# Nanobody design against a Campylobacter GNAT-family acetyltransferase

Target (Campylobacter acetyltransferase, possibly a single domain): MKFIFKHFSSLSVSEFYEIIRLRIKIFVVEQKCAYEECDEKDKDAYFLMVLSDDAQLVGTLRILKRGVSFPQISIGRVAVDARYRGQRIARQMLEAAINFYC

Starting nanobody (VHH): QVQLVESGGGVVQAGGSLRLSCAASGSDAMIYIMAWYRQAPGNVRRLVAAIFVLNGKTNYEDSVRGRFTISRDNAENTVSLQMNSLKPEDTAIYYCNVKSVRVGGPDDEDSWGQGTQVTVSS

Predicted structure:
């Protein structure tokens, strides 16, 4: 698996489409959570893309910077494809996000 | 949804020490930051110290660096703040804070304790 971090401004249209597709599949279709998926915060966020060996997006999260000091980070939109679910993938994603930011 | 129980506050003489403790429970969310904030009368709540749960990295407000130590106990999901060389200006209500995130949930969540008073007399 490949872990790739990009700021919103560095995402291609195709990359952002795949991120949103995975988020909708998990949060809306599977979890049936009714909320506004695009909340403008994505525009200032860093994104983790977890790619399978076949280059398919299987995991994502976003990192928001709320200031310049260490604890002013917010991690959200944590989505993992059902075939890859286990606490180890989500934990690895969270560890990678923390290490990327620090 | 994360429940926080704070303890360890009180009245202490300047130059003394206190240890605050905060236990987190009641949620399946992944806690990734644990922190202490404080609020003196007439002021906004401000960060004192924070720790990233997964890598142990810490940060401190400049005025407490070298005097206060934040630490956590993995077994009990507890964060502590050891406060040494206390000064009257450390007098405040101290609040425990955790940030957590759930896989399949949209946003992380900030959880706060009820606060514990620390009073440093001269």
């Amino acid at each position: 698996m490949k872990f790739i971090f990009k700021h919103f401004s560095s995402l291609s249209v195709s990359e952002f489409y795949e991120i949103i597709r995975l988020r909708i599949k998990i949060f809306v279709v599977e979890q049936k959570c009714a909320y506004e998926e695009c909340d403008e915060k994505d525009k200032d966020a860093y994104f983790l893309m977890v790619l399978s060996d076949d280059a398919q997006l299987v995991g994502t999260l976003r990192i928001l910077k709320r200031g310049v000091s260490f604890p002013q980070i917010s991690i959200g939109r944590v989505a993992v494809d059902a075939r890859y679910r286990g606490q180890r993938i989500a934990r690895q994603m969270l560890e990678a996000a923390i290490n990327f930011y620090c | 949804q994360v429940q926080l129980v704070e303890s360890g506050g009180g009245v202490v003489q300047a130059g003394g020490s206190l240890r605050l403790s905060c236990a987190a429970s009641g949620s399946d969310a992944m806690i990734y930051i644990m922190a202490w904030y404080r609020q003196a009368p007439g002021n906004v709540r401000r960060l004192v110290a924070a720790i990233f749960v997964l890598n142990g990295k810490t940060n401190y407000e400049d005025s407490v660096r070298g005097r206060f130590t934040i630490s956590r106990d993995n077994a009990e999901n507890t964060v502590s703040l050891q406060m040494n060389s206390l000064k009257p200006e450390d007098t405040a209500i101290y609040y425990c804070n955790v940030k957590s995130v759930r896989v399949g949930g949209p946003d992380d969540e900030d959880s706060w304790g009820q606060g514990t008073q620390v009073t440093v007399s001269s």

The site on the target spans a loop at Phe70–Ile73, a strand and loop running on to Val78, and a helix bearing Leu94 and Ile98. The nanobody's CDR1 and CDR2 cover the largely hydrophobic surface between loop and helix, while CDR3 follows the strand toward target Tyr35.

Every structure and outcome here comes from computation, not from experiment. Numbering is sequential along each chain, with no antibody scheme. Residues belong to the binder unless marked as the target's.

## Gly105→Thr

Gly105→Thr, in CDR3, improves predicted affinity over the starting design. Both residues only graze target Phe27 and Val78, so direct contact explains little. Threonine may restrict the loop usefully: nearby, Val103 gains packing on target Val80, and Pro106 on target Cys33 and Arg77. The change is kept.

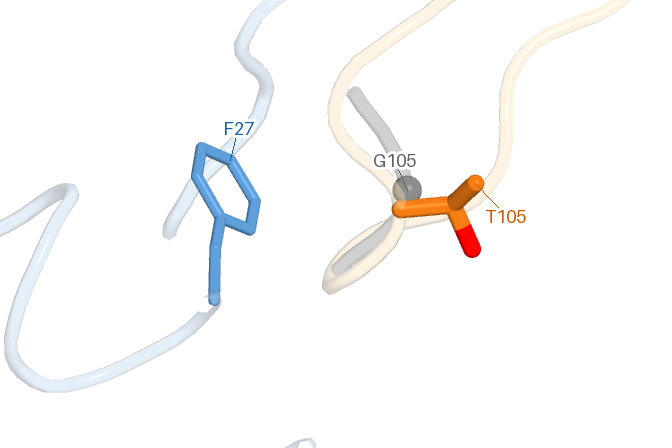
Gly105→Thr beside target Phe27, with the old side chain in gray, the new one in orange and target residues in blue. Only one of the repeated predictions is pictured each time, with dashes for its possible hydrogen bonds; only those that persist from model to model count as bonds in the text.

## Pro106→Val

With Pro106→Val in CDR3, the binder is expected to bind less tightly than the best design so far. Valine preserves the backbone hydrogen bonds to target Arg77 and most of the packing, but loses target Cys33. Proline's ring probably fits better and steadies the loop, so it stays.

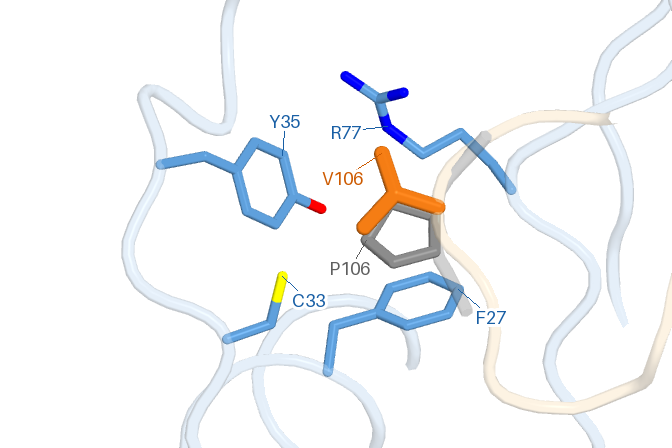
Pro106→Val with target Phe27, Cys33, Tyr35 and Arg77.

## Phe52→Gln

Phe52→Gln, in CDR2, decreases predicted binding. Phenylalanine packs on target Phe70, Ile73, Ile98 and Cys102, whereas glutamine reaches only Phe70 and Ile98. A polar amide seems a poor substitute for a broad ring in this nonpolar patch, and the change is dropped.

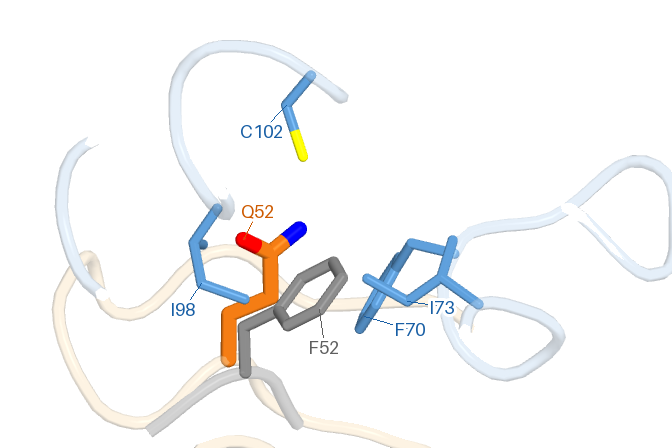
Phe52→Gln with target Phe70, Ile73, Ile98 and Cys102.

## Lys99→Ile

The Lys99→Ile mutant is predicted to outperform the best design so far. At the base of CDR3, lysine merely brushes target Pro71 and Ile73, while isoleucine packs on target Phe70 and Gln72. Ile33 and framework Tyr37 also gain contacts with that loop. A branched, uncharged side chain likely seats it better, and Ile99 is carried forward.

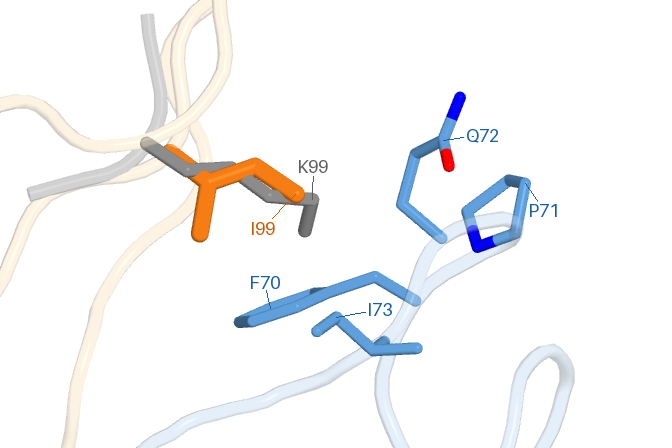
Lys99→Ile with target Phe70, Pro71, Gln72 and Ile73.

## Tyr32→Leu

Tyr32→Leu, in CDR1, brings a large decline in predicted affinity. Tyrosine packs on target Ile75 and Ile98 and hydrogen-bonds to the Ile75 backbone. Leucine packs on target Ile75 and Leu94 but cannot make that bond, and the binder shifts position. This suggests tyrosine acts as an anchor, and it is retained.

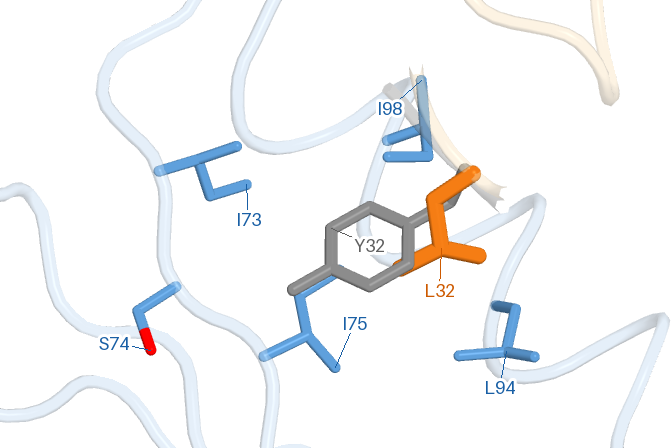
Tyr32→Leu with target Ile73, Ser74, Ile75, Leu94 and Ile98.

## Ile99→Lys, Thr105→Gly and Asp110→Ser

With Ile99→Lys, Thr105→Gly and Asp110→Ser, all in CDR3, the binder is expected to hold the target far less tightly. Position 99 trades target Phe70 and Gln72 for Ser74, position 110 leaves target Phe70, and Pro106 loses target Phe27 and Cys33. Undoing both earlier gains is a plausible cause, though the share due to Ser110 is unknown. The mutant is discarded.

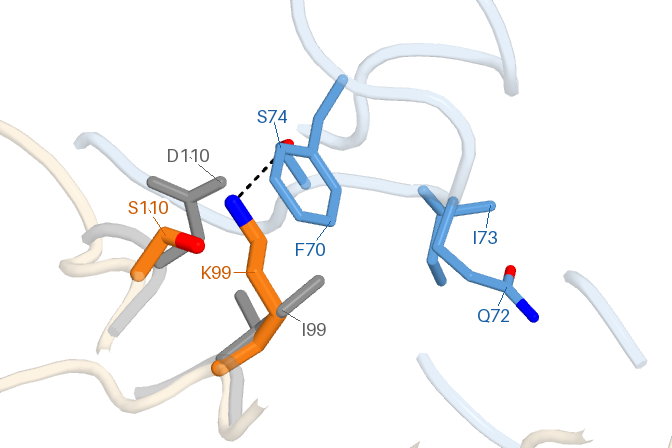
Ile99→Lys and Asp110→Ser with target Phe70, Gln72, Ile73 and Ser74.

## Thr105→Pro

Thr105→Pro sharply decreases computed binding. Light contact with target Phe27 and Val78 gives way to light contact with target Gln31, and Val103 leaves target Ala90. Proline restricts the loop too, but directly before Pro106 it may impose an unsuitable shape. Threonine stays.

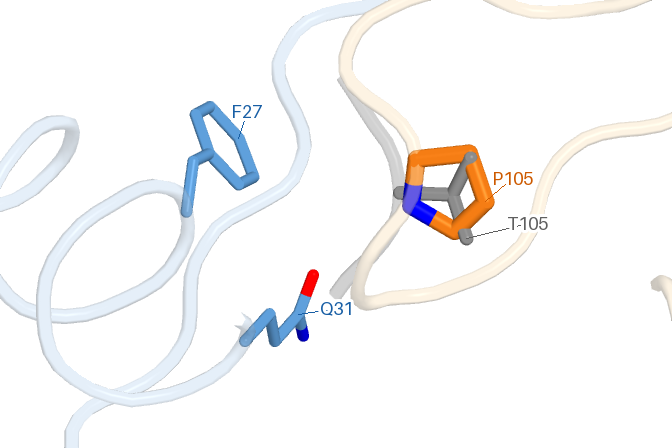
Thr105→Pro with target Phe27 and Gln31.

## Asp110→Val

The Asp110→Val mutant performs worse in the prediction than the best design so far. Both CDR3 side chains pack on target Phe70, so the added hydrophobicity wins no new partner. Ile99 loses target Gln72 as other residues pick it up, but the contacts give no clear cause. Valine is not kept.

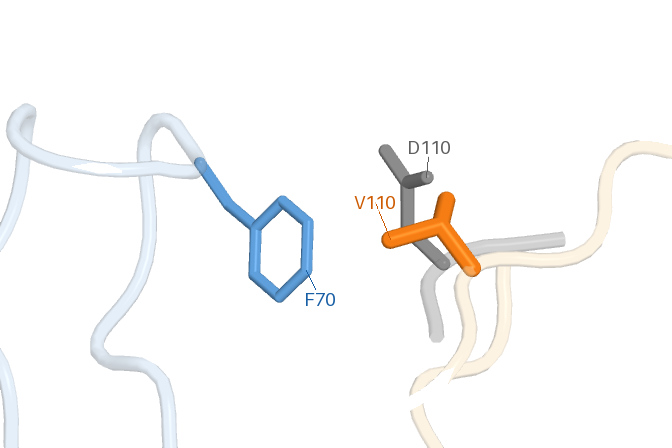
Asp110→Val beside target Phe70.

## Met30→Leu, Asn55→Gln and Pro106→His

Together, Met30→Leu, Asn55→Gln and Pro106→His cause a steep decline in predicted affinity. In CDR1, Leu30 keeps target Leu94 but loses Arg91. In CDR2, Gln55 adds a hydrogen bond to the target Ile98 backbone, while His106 keeps proline's contacts and adds a hydrogen bond to target Glu37.

Meanwhile, Phe52 loses target Ile98 and Leu54 loses target Leu94. The new bonds may not repay the lost packing, but no single change can be blamed. None is kept.

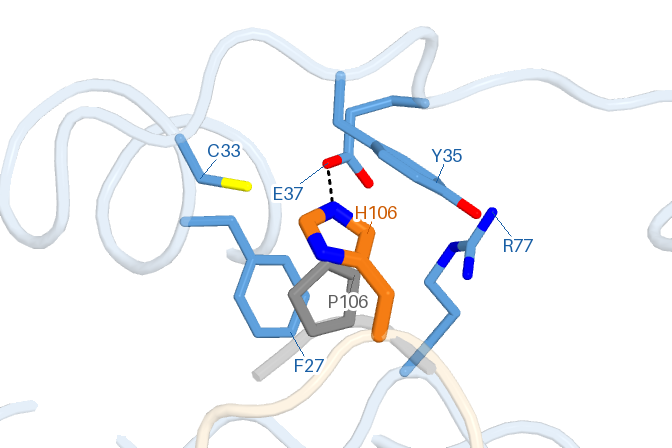
Pro106→His with target Phe27, Cys33, Tyr35, Glu37 and Arg77.

## Ala50→Gly, Phe52→Leu and Ile99→Met

A binder carrying Ala50→Gly, Phe52→Leu and Ile99→Met is expected to bind much more weakly. Position 50, in CDR2, makes only glancing contact either way. Leu52 keeps target Cys102 but loses Ile73 and Ile98, and Met99 gives up target Phe70 and Gln72. Both replacements are hydrophobic, which hints that shape matters too, although the effects cannot be separated. All are dropped.

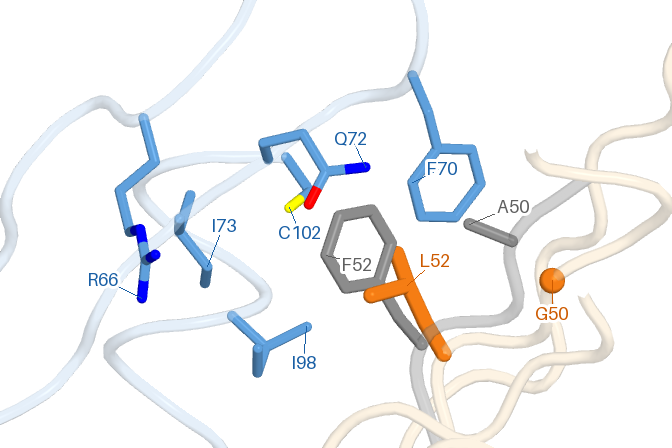
Phe52→Leu and Ala50→Gly with target Arg66, Phe70, Gln72, Ile73, Ile98 and Cys102.

## Met30→Gln

Met30→Gln produces a large decrease in modelled binding. Methionine lies against Arg91 and Leu94 on the target helix, and glutamine retains only Leu94. Packing on the target's Phe70–Gln72 loop also thins, despite new CDR3 salt bridges to target Arg62 and Arg66. The helix probably suits a long nonpolar side chain, and Met30 stays.

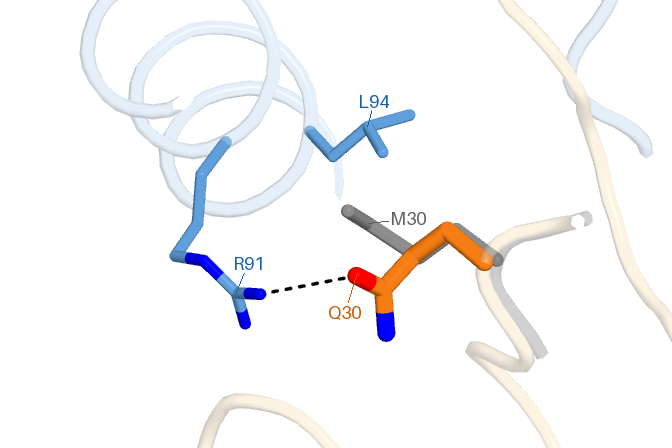
Met30→Gln with target Arg91 and Leu94.

## Leu54→Ser, Arg102→Lys and Asp110→Ser

The mutant with Leu54→Ser, Arg102→Lys and Asp110→Ser is predicted to do better than the best design so far. In CDR2, leucine's packing on target Leu94, Glu95 and Ile98 shrinks to faint contact, while Tyr32 gains target Leu94. Position 102, in CDR3, has no lasting contact in either form, and Ser110 packs on target Phe70 as aspartate does. These contacts do not explain the gain or single out a change. All three are carried forward.

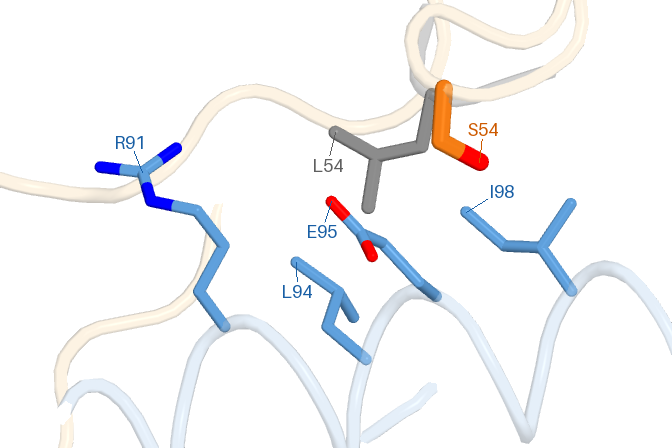
Leu54→Ser with target Arg91, Leu94, Glu95 and Ile98.

## Tyr32→Phe

Tyr32→Phe lowers predicted affinity by a wide margin. The ring still packs on target Ile75 and Ile98, but the hydrogen bond to the Ile75 backbone is gone, along with the target Leu94 contact. Since only the hydroxyl is removed, that bond is very likely important. Tyrosine stays.

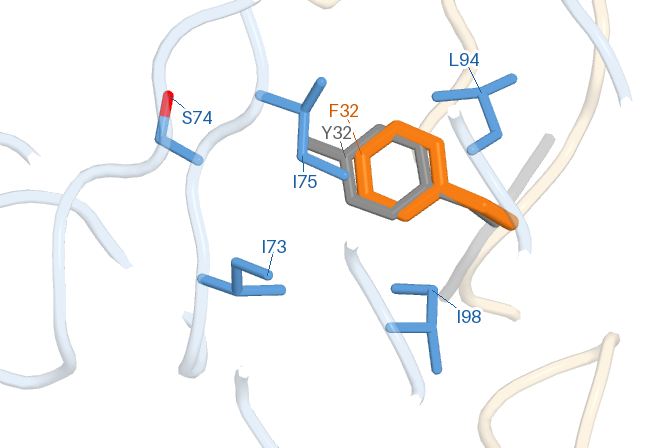
Tyr32→Phe with target Ile73, Ser74, Ile75, Leu94 and Ile98.

## Tyr32→Asn

With Tyr32→Asn, the binder is expected to bind far less tightly. Asparagine keeps only the packing on target Ile98. It can donate hydrogen bonds but appears too short to reach the target Ile75 backbone, so polarity alone seems insufficient. The change is dropped.

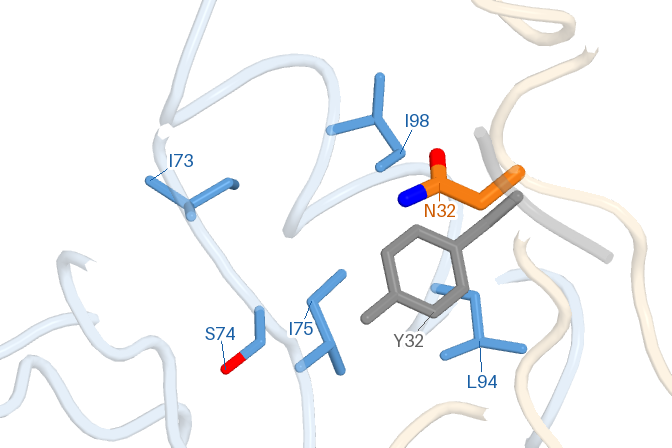
Tyr32→Asn with target Ile73, Ser74, Ile75, Leu94 and Ile98.

## Ser54→Gln

Ser54→Gln leaves predicted binding about the same. Glutamine restores the packing on target Leu94, Glu95 and Ile98 that leucine makes and serine lacks. Contact from this position thus seems to add little, and serine remains.

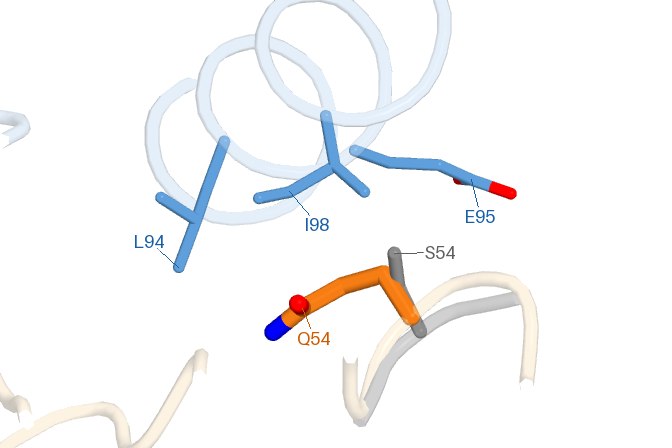
Ser54→Gln with target Leu94, Glu95 and Ile98.

## Tyr32→Val

The Tyr32→Val mutant is predicted to fare far worse than the best design so far. Valine packs only on target Leu94, losing Ile75, Ile98 and the hydrogen bond. Like the other replacements here, it lacks tyrosine's combination of reach and a polar tip, and it is not kept.

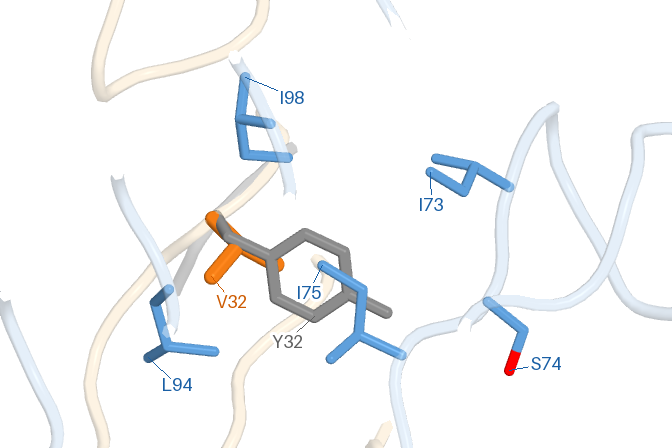
Tyr32→Val with target Ile73, Ser74, Ile75, Leu94 and Ile98.

## Val101→Thr

Val101→Thr, in CDR3, brings a large fall in computed affinity. Threonine has nearly valine's shape and still packs on target Val78 and Leu94. It puts a hydroxyl between these nonpolar side chains, however, probably shedding water without gaining a partner. Several contacts with the target's Phe70–Gln72 loop also rearrange. Valine stays.

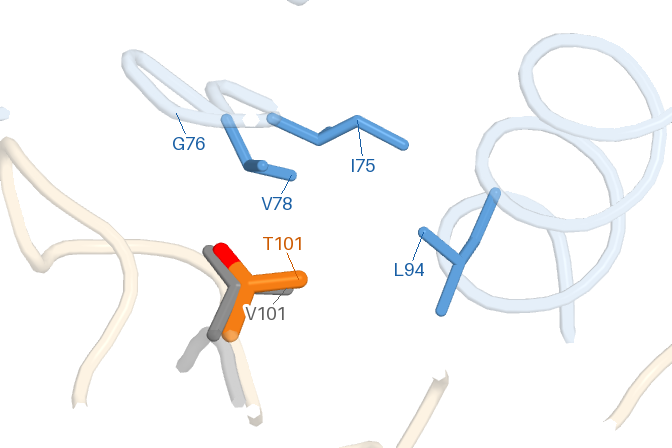
Val101→Thr with target Ile75, Gly76, Val78 and Leu94.

## Pro106→Gly

With Pro106→Gly, the binder is expected to bind much more weakly. Backbone pairing with target Arg77 survives, but all of proline's packing on target Phe27, Cys33, Tyr35 and Arg77 disappears. Glycine likely both empties this niche and loosens CDR3, so proline is retained.

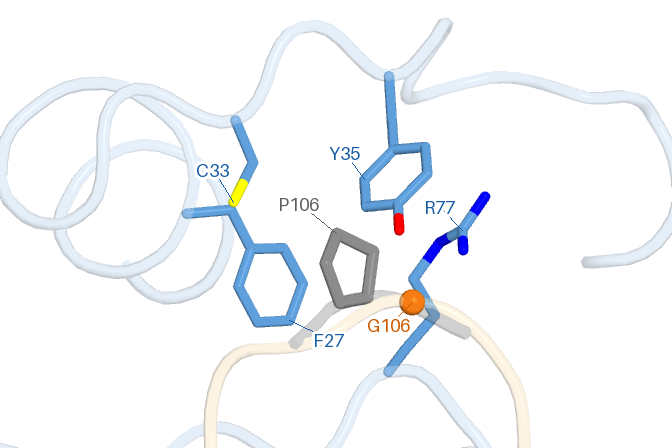
Pro106→Gly with target Phe27, Cys33, Tyr35 and Arg77.

## The final design

The best design overall carries Leu54→Ser, Lys99→Ile, Arg102→Lys, Gly105→Thr and Asp110→Ser. It is predicted to bind far better than the start, with a confidently modelled interface.

Final sequence: QVQLVESGGGVVQAGGSLRLSCAASGSDAMIYIMAWYRQAPGNVRRLVAAIFVSNGKTNYEDSVRGRFTISRDNAENTVSLQMNSLKPEDTAIYYCNVISVKVGTPDDESSWGQGTQVTVSS

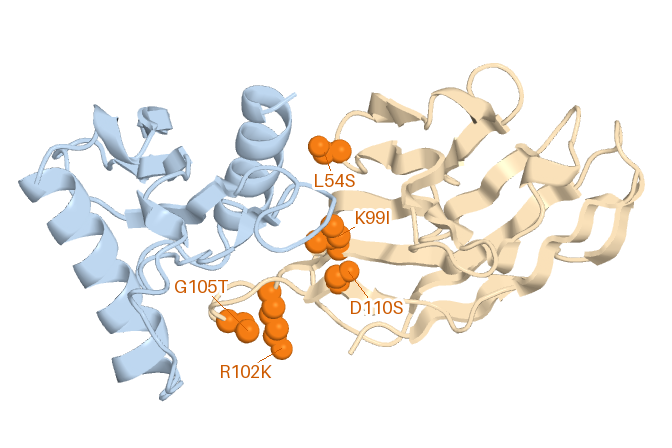
The final complex, with the target in pale blue, the binder in pale orange and side chains that differ from the start as orange spheres.

## What the target wants from a binder

The predictions favor tyrosine at position 32, packing among target Ile75, Leu94 and Ile98 while hydrogen-bonding to the Ile75 backbone. Around it they favor well-fitted nonpolar side chains: long Met30 on the target helix, aromatic Phe52 against target Ile73, Ile98 and Cys102, branched Ile99 on target Phe70 and Gln72, and Val101 between target Val78 and Leu94.

Further along CDR3, they favor threonine over glycine or proline at 105, and proline at 106 against target Phe27, Cys33 and Tyr35. Gly104 and Pro106 pair with the backbone of target Val78 and Arg77. Asp107 and Asp108 add polar contacts, though neither is tested by a change. Position 54 accepts a small or longer polar side chain.

The predictions argue against replacing Tyr32 or Pro106, putting polar groups at 30, 52 or 101, and using valine at 110. Extra hydrogen bonds or salt bridges do not rescue predicted binding in the mutants that disturb the central packing.